# Sequential replacements in a minibinder against a winged helix-turn-helix regulator

## Target and site

The target was a winged helix-turn-helix transcriptional regulator from Candidatus Verstraetearchaeota, possibly a single domain of it. Proteins of this family typically bind DNA. Everything reported here was computed, structures and changes in binding alike; nothing was measured.

Target sequence: MYRSTKVSAFSSSRTNIVPPLEILEESLKKICSRVLTDIQKKILLHIMENEHSELTISGYVKEISELLKIPESTVKWNLRLLRDLQFIEGGTIYRKGIPVKLTYSGLIVAEEIRRKIK

The binder was a 94-residue minibinder built from helices.

Starting design: NDDNEEILKAFEEEVLKGPISSSQLLKYLKMFLELYKFMKKNDIGSEEDMEELTAMLEMLARYVEYFPGSFSDEEKKEAKKIIKEVKKLIKESQ

A model of the two together, with the target as the first chain:
């Protein structure tokens, strides 16, 4: 089913109207919506909605720990994972003071998560 | 495996004509590899999800390997490392 659907859509777009980037983004959104944990999804959404606050990693760790009522260590591990997945940037433990921001990939995943919550 | 070859040919044609760059391809290859490692380490995702991700990794790795593009020296080194890791993971998944 999946392979046939993907191939058909891709083949239909061979006239160079649909760039391959859209195929990659759709796969990223589909897989992440299934496999990210509820905590990880909530963290991404929180950062998207509060990016204007320019919080550092320490600020988000405290804020998210209080909001979700989970240990700060749990928040730190999940933020590291999201950075390893390239969904957020900035705010490493070794470079304090840099605001945490969503990358483009983090934004499209967070928007897909928000769309499915309703 | 005619479906995979058809997909690779169509993907190659779209990359040559489309707006996606060699650097973007490498970025996505790295991103999907990290996602694969996360799912594997935590034993999450369906068999279908893992097969889809493996196919995507194989497709991107082959394209990055055959599309030298305007990679910087640093990107070329990173690409070689990532491609070797992807090929190893694909071999182990068989």

The starting design covered a largely greasy surface of the target, formed by V7, P20, L21, L24, L28, I31, V35, L81 and L85, with basic residues K30 and R34 along one side. Binder helix 1 placed I7, F11 and E14 near V7 and P20. Helix 2 supplied most of the nonpolar contacts: Y28 on L21 and L24, M31 on L28 and S105, F32 on L24, S27 and L28, L35 on I31, C32 and L85, F38 on L81, and M39 on I31 and V35. Helix 3 added L53 on I31 and two acidic residues, D49 paired with target R34 and E52 with target K30.

Each design below was compared with the parent, the best design at that point.

## D49N

What happened to predicted binding with D49N was that it went down, by a large margin. In the parent, D49 on helix 3 formed a salt bridge with target R34. Asparagine is similar in size but uncharged, so the likely reason is the loss of that charge pairing. The model gave no reliable placement for N49, so its new contacts are unknown. The parent was retained.

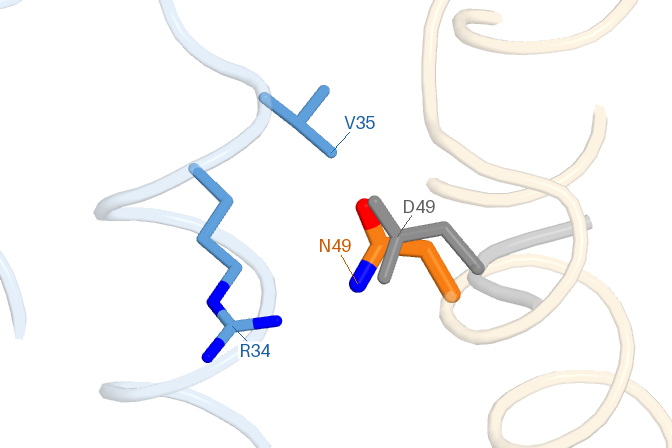
Close-up of D49N, with the old side chain in gray, the new one in orange and target residues R34 and V35 in blue. Dashes in these pictures mark polar contacts in a single prediction; a bond that most other predictions lack is treated as absent in the text.

## E34K and F38T

Relative to the parent, E34K together with F38T was predicted to strengthen the association with the target. Both residues sit on helix 2. E34 had lain close to target D84 and L85 with little real contact; K34 rested against Q86. F38 had covered L81, whereas the T38 side chain hydrogen-bonded to the backbone of D84 and touched D84 and L85. The binder also shifted, bringing I44 onto L81 but costing L35 its contact with I31. Removing a negative charge near acidic D84 may have helped, but the two replacements were not separated. This design became the parent.

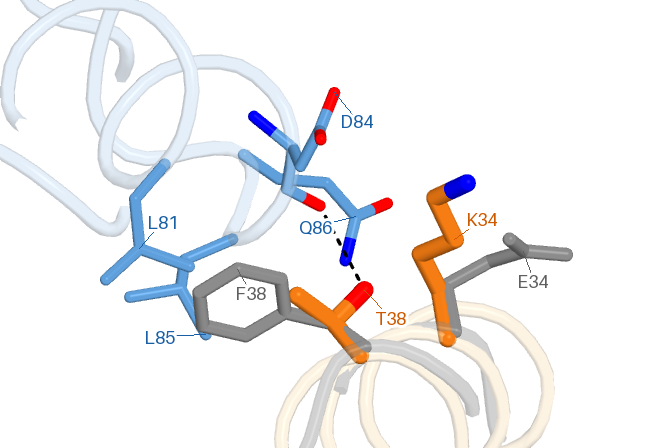
Close-up of E34K and F38T, with the old binder laid onto the new pose and target residues L81, D84, L85 and Q86 drawn.

## E14Y and G45L

The affinity of the variant with E14Y and G45L probably sank far below the parent's. E14, on helix 1, had no lasting contact with the target in this parent, while Y14 lay against P19 and P20. In the loop before helix 3, L45 stayed as marginal to V35 as G45 had been. After a shift in pose, L35 and M39 gained L85, but I44 lost V35. These contacts do not account for so large a drop, and neither replacement can be singled out. The parent was unchanged.

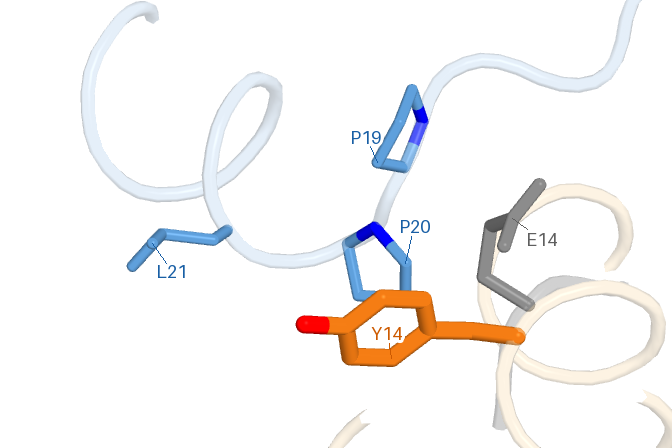
Close-up of E14Y, with the old binder laid onto the new pose and target residues P19, P20 and L21 drawn.

## E14Y and M31E

E14Y with M31E vs. the parent, in predicted binding: advantage to the parent. Y14 again met P19 and P20. On helix 2, the backbone of M31 had hydrogen-bonded to target Q86; with E31 that bond was gone and only a slight contact with Q86 remained. L35 gained L85 and M59 gained F10 as the pose moved, without making up the difference. The lost hydrogen bond is a plausible cause, though the pair was tested only together. The parent stayed in place.

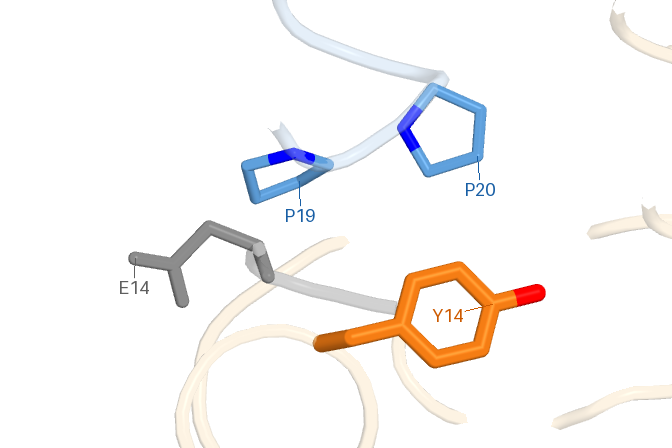
Close-up of E14Y, with the old binder laid onto the new pose and target residues P19 and P20 drawn.

## Q24W and L53D

With Q24W and L53D, predicted binding weakened sharply. Q24, at the helix 2 end nearest helix 1, had no lasting target contact. L53 on helix 3 had rested on target I31. No trustworthy pose emerged, so the contacts of W24 and D53 cannot be described. A charged aspartate is a poor match for isoleucine, which makes L53D a reasonable suspect, but the effect of Q24W was not isolated. The parent was kept.

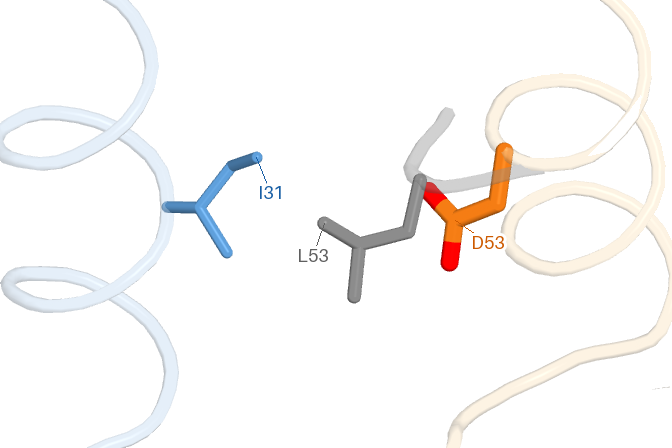
Close-up of L53D, with the variant laid onto the earlier design's pose and target residue I31 drawn.

## Y28F and M31V

Regarding the target, the variant with Y28F and M31V was predicted to be a better binder than the parent. Y28 had touched L21 and L24; F28, lacking the hydroxyl, kept both and added E25 and Y104. V31 gave up the backbone hydrogen bond to Q86 but made side-chain contact with L28 and S105. With a shift in pose, F11 gained V18 and P19, and F32 regained S27. Two nonpolar side chains on a mostly nonpolar surface fit the result, though their shares are unknown. This design became the parent.

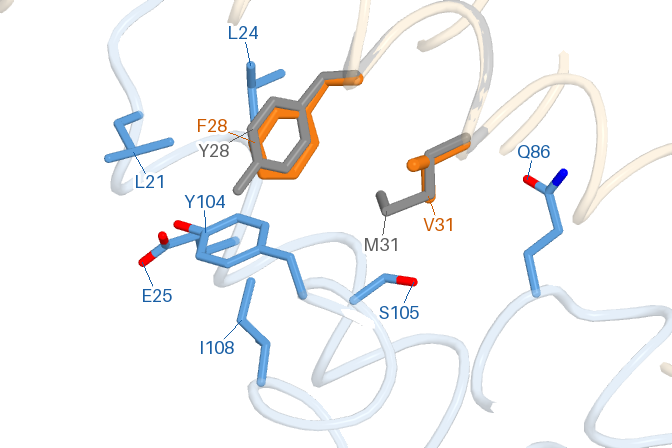
Close-up of Y28F and M31V, with the old binder laid onto the new pose and target residues L21, L24, E25, Q86, Y104, S105 and I108 drawn.

## T38Y

What happened to predicted binding with T38Y was that it went up. The T38 side chain had hydrogen-bonded to the backbone of D84 and touched D84 and L85. Y38 dropped that bond and instead covered L81 and L85. Nearby, K30 and V31 gained Q86, and V31 also reached F87, while F11 lost V18 and P19. The larger aromatic side chain probably suits the two leucines better than threonine did. As a single replacement, T38Y carries the credit itself, and it entered the new parent.

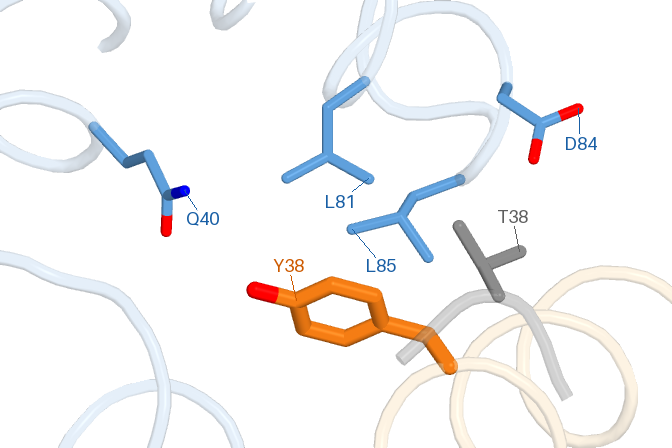
Close-up of T38Y, with target residues Q40, L81, D84 and L85 drawn.

## E52I and K76R

Relative to the parent, E52I with K76R was not predicted to alter the association with the target. E52 on helix 3 had hydrogen-bonded to S27, paired with K30 and touched I31; I52 kept only I31. Position 76, on helix 4, had no lasting target contact with either residue. In the shifted pose, Y63 gained I17 and V18, while F32 lost S27. Nonpolar contact may have offset the lost polar ones. The parent was not replaced.

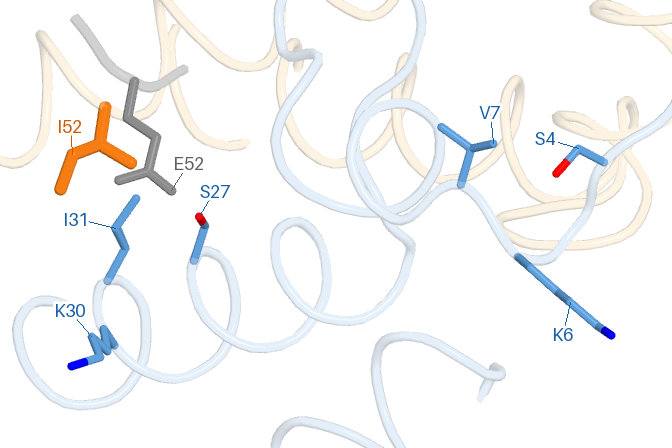
Close-up of E52I, with target residues S4, K6, V7, S27, K30 and I31 drawn.

## F32N

The F32N variant's affinity probably sank below the parent's. F32, on helix 2, had lain across L24, S27 and L28. N32 held no lasting contact with any of them, and E14 lost P20 as the pose moved; a new contact between V31 and L28 did not compensate. The likely reason is that asparagine is smaller and polar, and so a weak substitute for an aromatic ring between two leucines. The parent was retained.

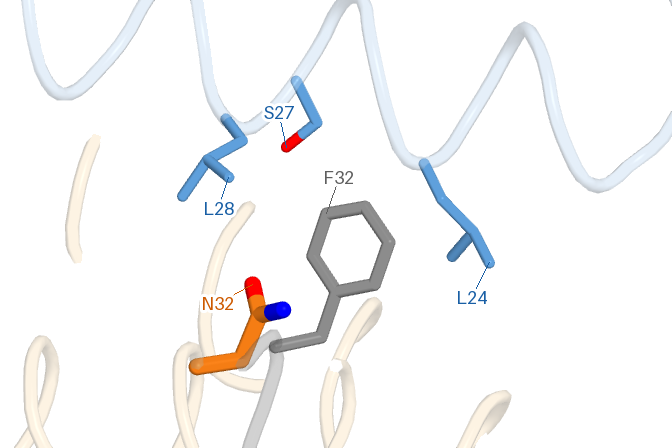
Close-up of F32N, with target residues L24, S27 and L28 drawn.

## Q24R

Q24R vs. the parent, in predicted binding: a tie. Q24 had only grazed target Y104, and R24 made fuller contact with it. That extra contact brought no predicted gain, and the contacts do not show why. The parent was unchanged.

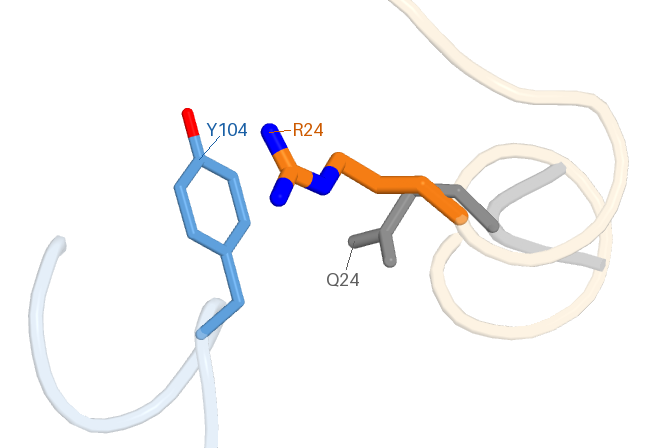
Close-up of Q24R, with target residue Y104 drawn.

## F32R and E52K

With F32R and E52K, predicted binding weakened greatly. The R32 side chain kept L24, hydrogen-bonded to that residue's backbone and to S27, but lost L28. K52 replaced the acidic partner of target K30 with a second positive charge. Repulsion there probably contributed, alongside the loss of the aromatic ring at 32, but the pair does not show how much each cost. The parent stayed in place.

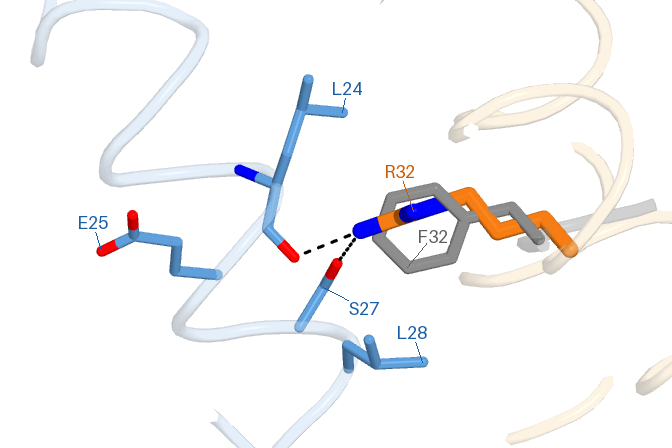
Close-up of F32R, with target residues L24, E25, S27 and L28 drawn.

## E14Y alone

Regarding the target, the E14Y variant was predicted to be as good a binder as the parent. In this parent E14 touched P20, and its side chain hydrogen-bonded to the backbone of L21. Y14 kept P20 and lost the hydrogen bond. Aromatic contact with proline may have balanced that loss. The parent was kept.

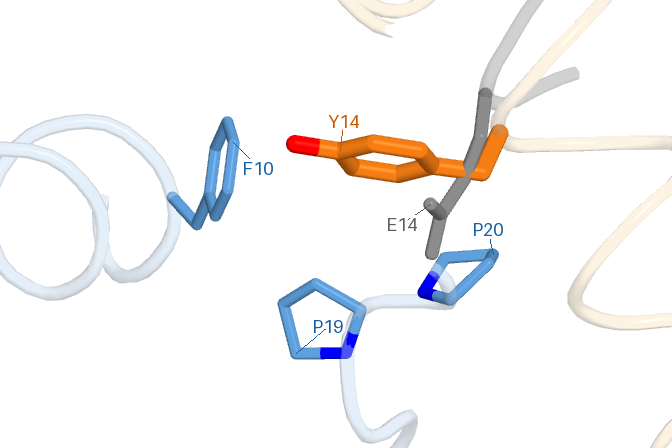
Close-up of E14Y, with the old binder laid onto the new pose and target residues F10, P19 and P20 drawn.

## E6A and F28D

What happened to predicted binding with E6A and F28D was that it fell a long way. On helix 1, E6 had sat near target R14 with little contact; A6 touched F10 instead. F28 had met L21, L24, Y104 and I108, and D28 retained only L24. A charged side chain in this nonpolar patch is the likelier cause, although E6A was not tested separately. The parent was not replaced.

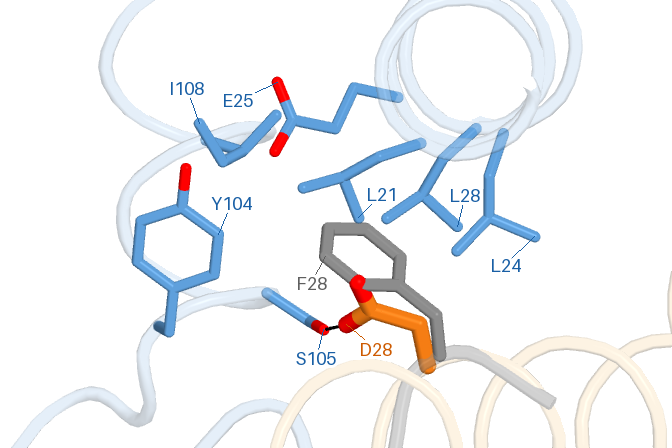
Close-up of F28D, with target residues L21, L24, E25, L28, Y104, S105 and I108 drawn.

## E6R and M39Y

Relative to the parent, E6R with M39Y was predicted to weaken the association with the target severely. M39 on helix 2 had touched I31 and V35, and E6 had been near R14. The modelled pose was too uncertain to read the new contacts. E6R puts a positive charge near a positive residue, and M39Y brings in a bulkier ring; either could be at fault. The parent was retained.

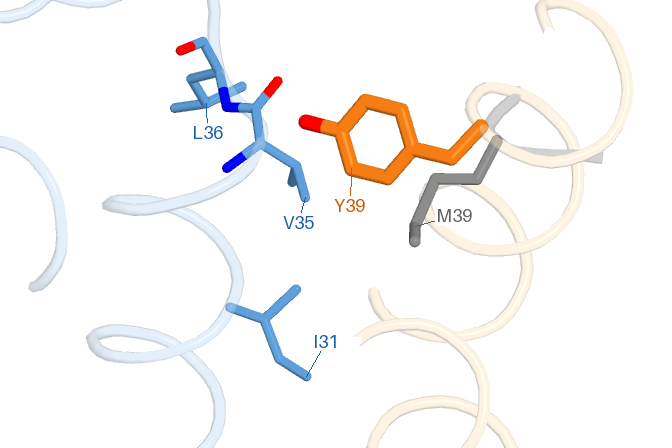
Close-up of M39Y, with target residues I31, V35 and L36 drawn.

## E14Y and T54I

The affinity of the variant with E14Y and T54I probably stayed level with the parent's. Y14 again kept P20 without the hydrogen bond to the backbone of L21. Position 54, on helix 3, had no lasting target contact as threonine or as isoleucine, which fits the absence of a predicted effect. The parent was unchanged.

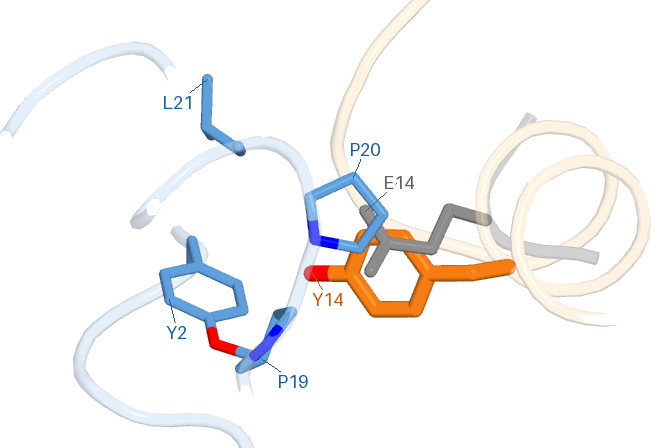
Close-up of E14Y, with the old binder laid onto the new pose and target residues Y2, P19, P20 and L21 drawn.

## M39L and I44M

M39L with I44M vs. the parent, in predicted binding: a tie. L39 kept V35 but lost I31, and M44 was as peripheral to V35 as I44 had been. E52 lost its salt bridge with K30 as the pose moved, while V31 gained L28 and M59 gained P19. Exchanging one nonpolar side chain for another probably preserved the character of the contact. The parent stayed in place.

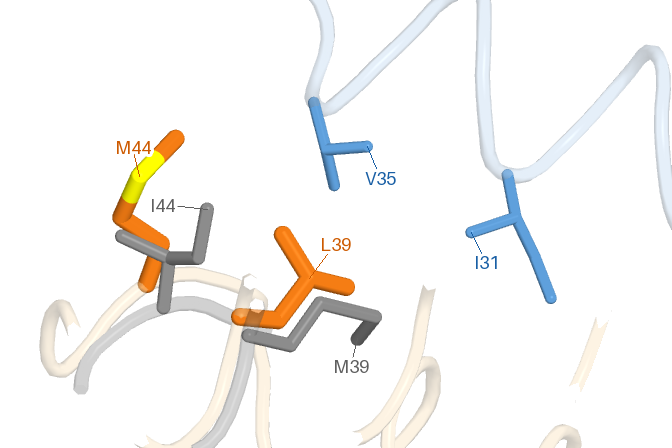
Close-up of M39L and I44M, with target residues I31 and V35 drawn.

## Best design

The best design overall was the one that introduced T38Y. It differed from the start by Y28F, M31V, E34K and F38Y, and was predicted to bind far better.

Final design: NDDNEEILKAFEEEVLKGPISSSQLLKFLKVFLKLYKYMKKNDIGSEEDMEELTAMLEMLARYVEYFPGSFSDEEKKEAKKIIKEVKKLIKESQ

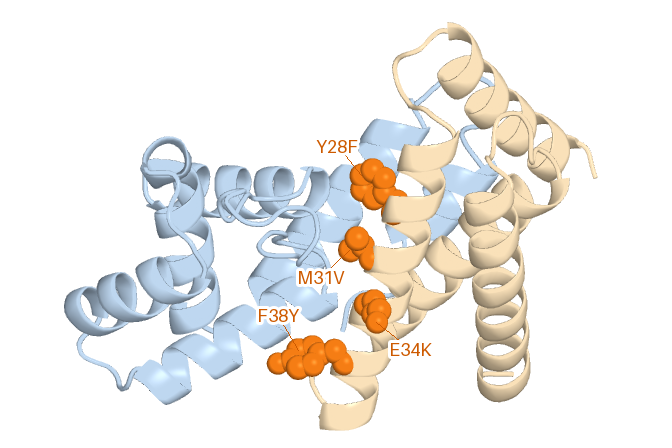
The whole final complex, with the target in pale blue, the binder in pale orange and the side chains that differ from the start as orange spheres.

## What this target wants from a binder

The predictions favor a nonpolar, partly aromatic helix 2 laid over L21, L24, L28, I31, L81 and L85. Position 32 wants a large aromatic: phenylalanine outperformed asparagine directly, and arginine fared badly alongside E52K. Position 38 favors tyrosine over threonine. Phenylalanine at 28 and valine at 31 came in together with a gain, while an acidic residue at either position appeared only in losing pairs. Position 39 seems to accept methionine or leucine; tyrosine there is doubtful.

On helix 3, the basic side of the target calls for a negative charge at 49, facing R34. At 52, glutamate can apparently give way to isoleucine, but lysine, facing K30, is best avoided. Leucine at 53 suits I31, and aspartate there is a probable liability.

Some positions offer little. Glutamate and tyrosine were predicted equivalent at 14 in the final background, and arginine at 24 gained nothing. Lysine at 34 arrived with an improvement but was never tested alone. Overall, the predictions favor filling the greasy groove with nonpolar side chains, keeping acids for the basic edge, and not expecting every added contact to strengthen binding.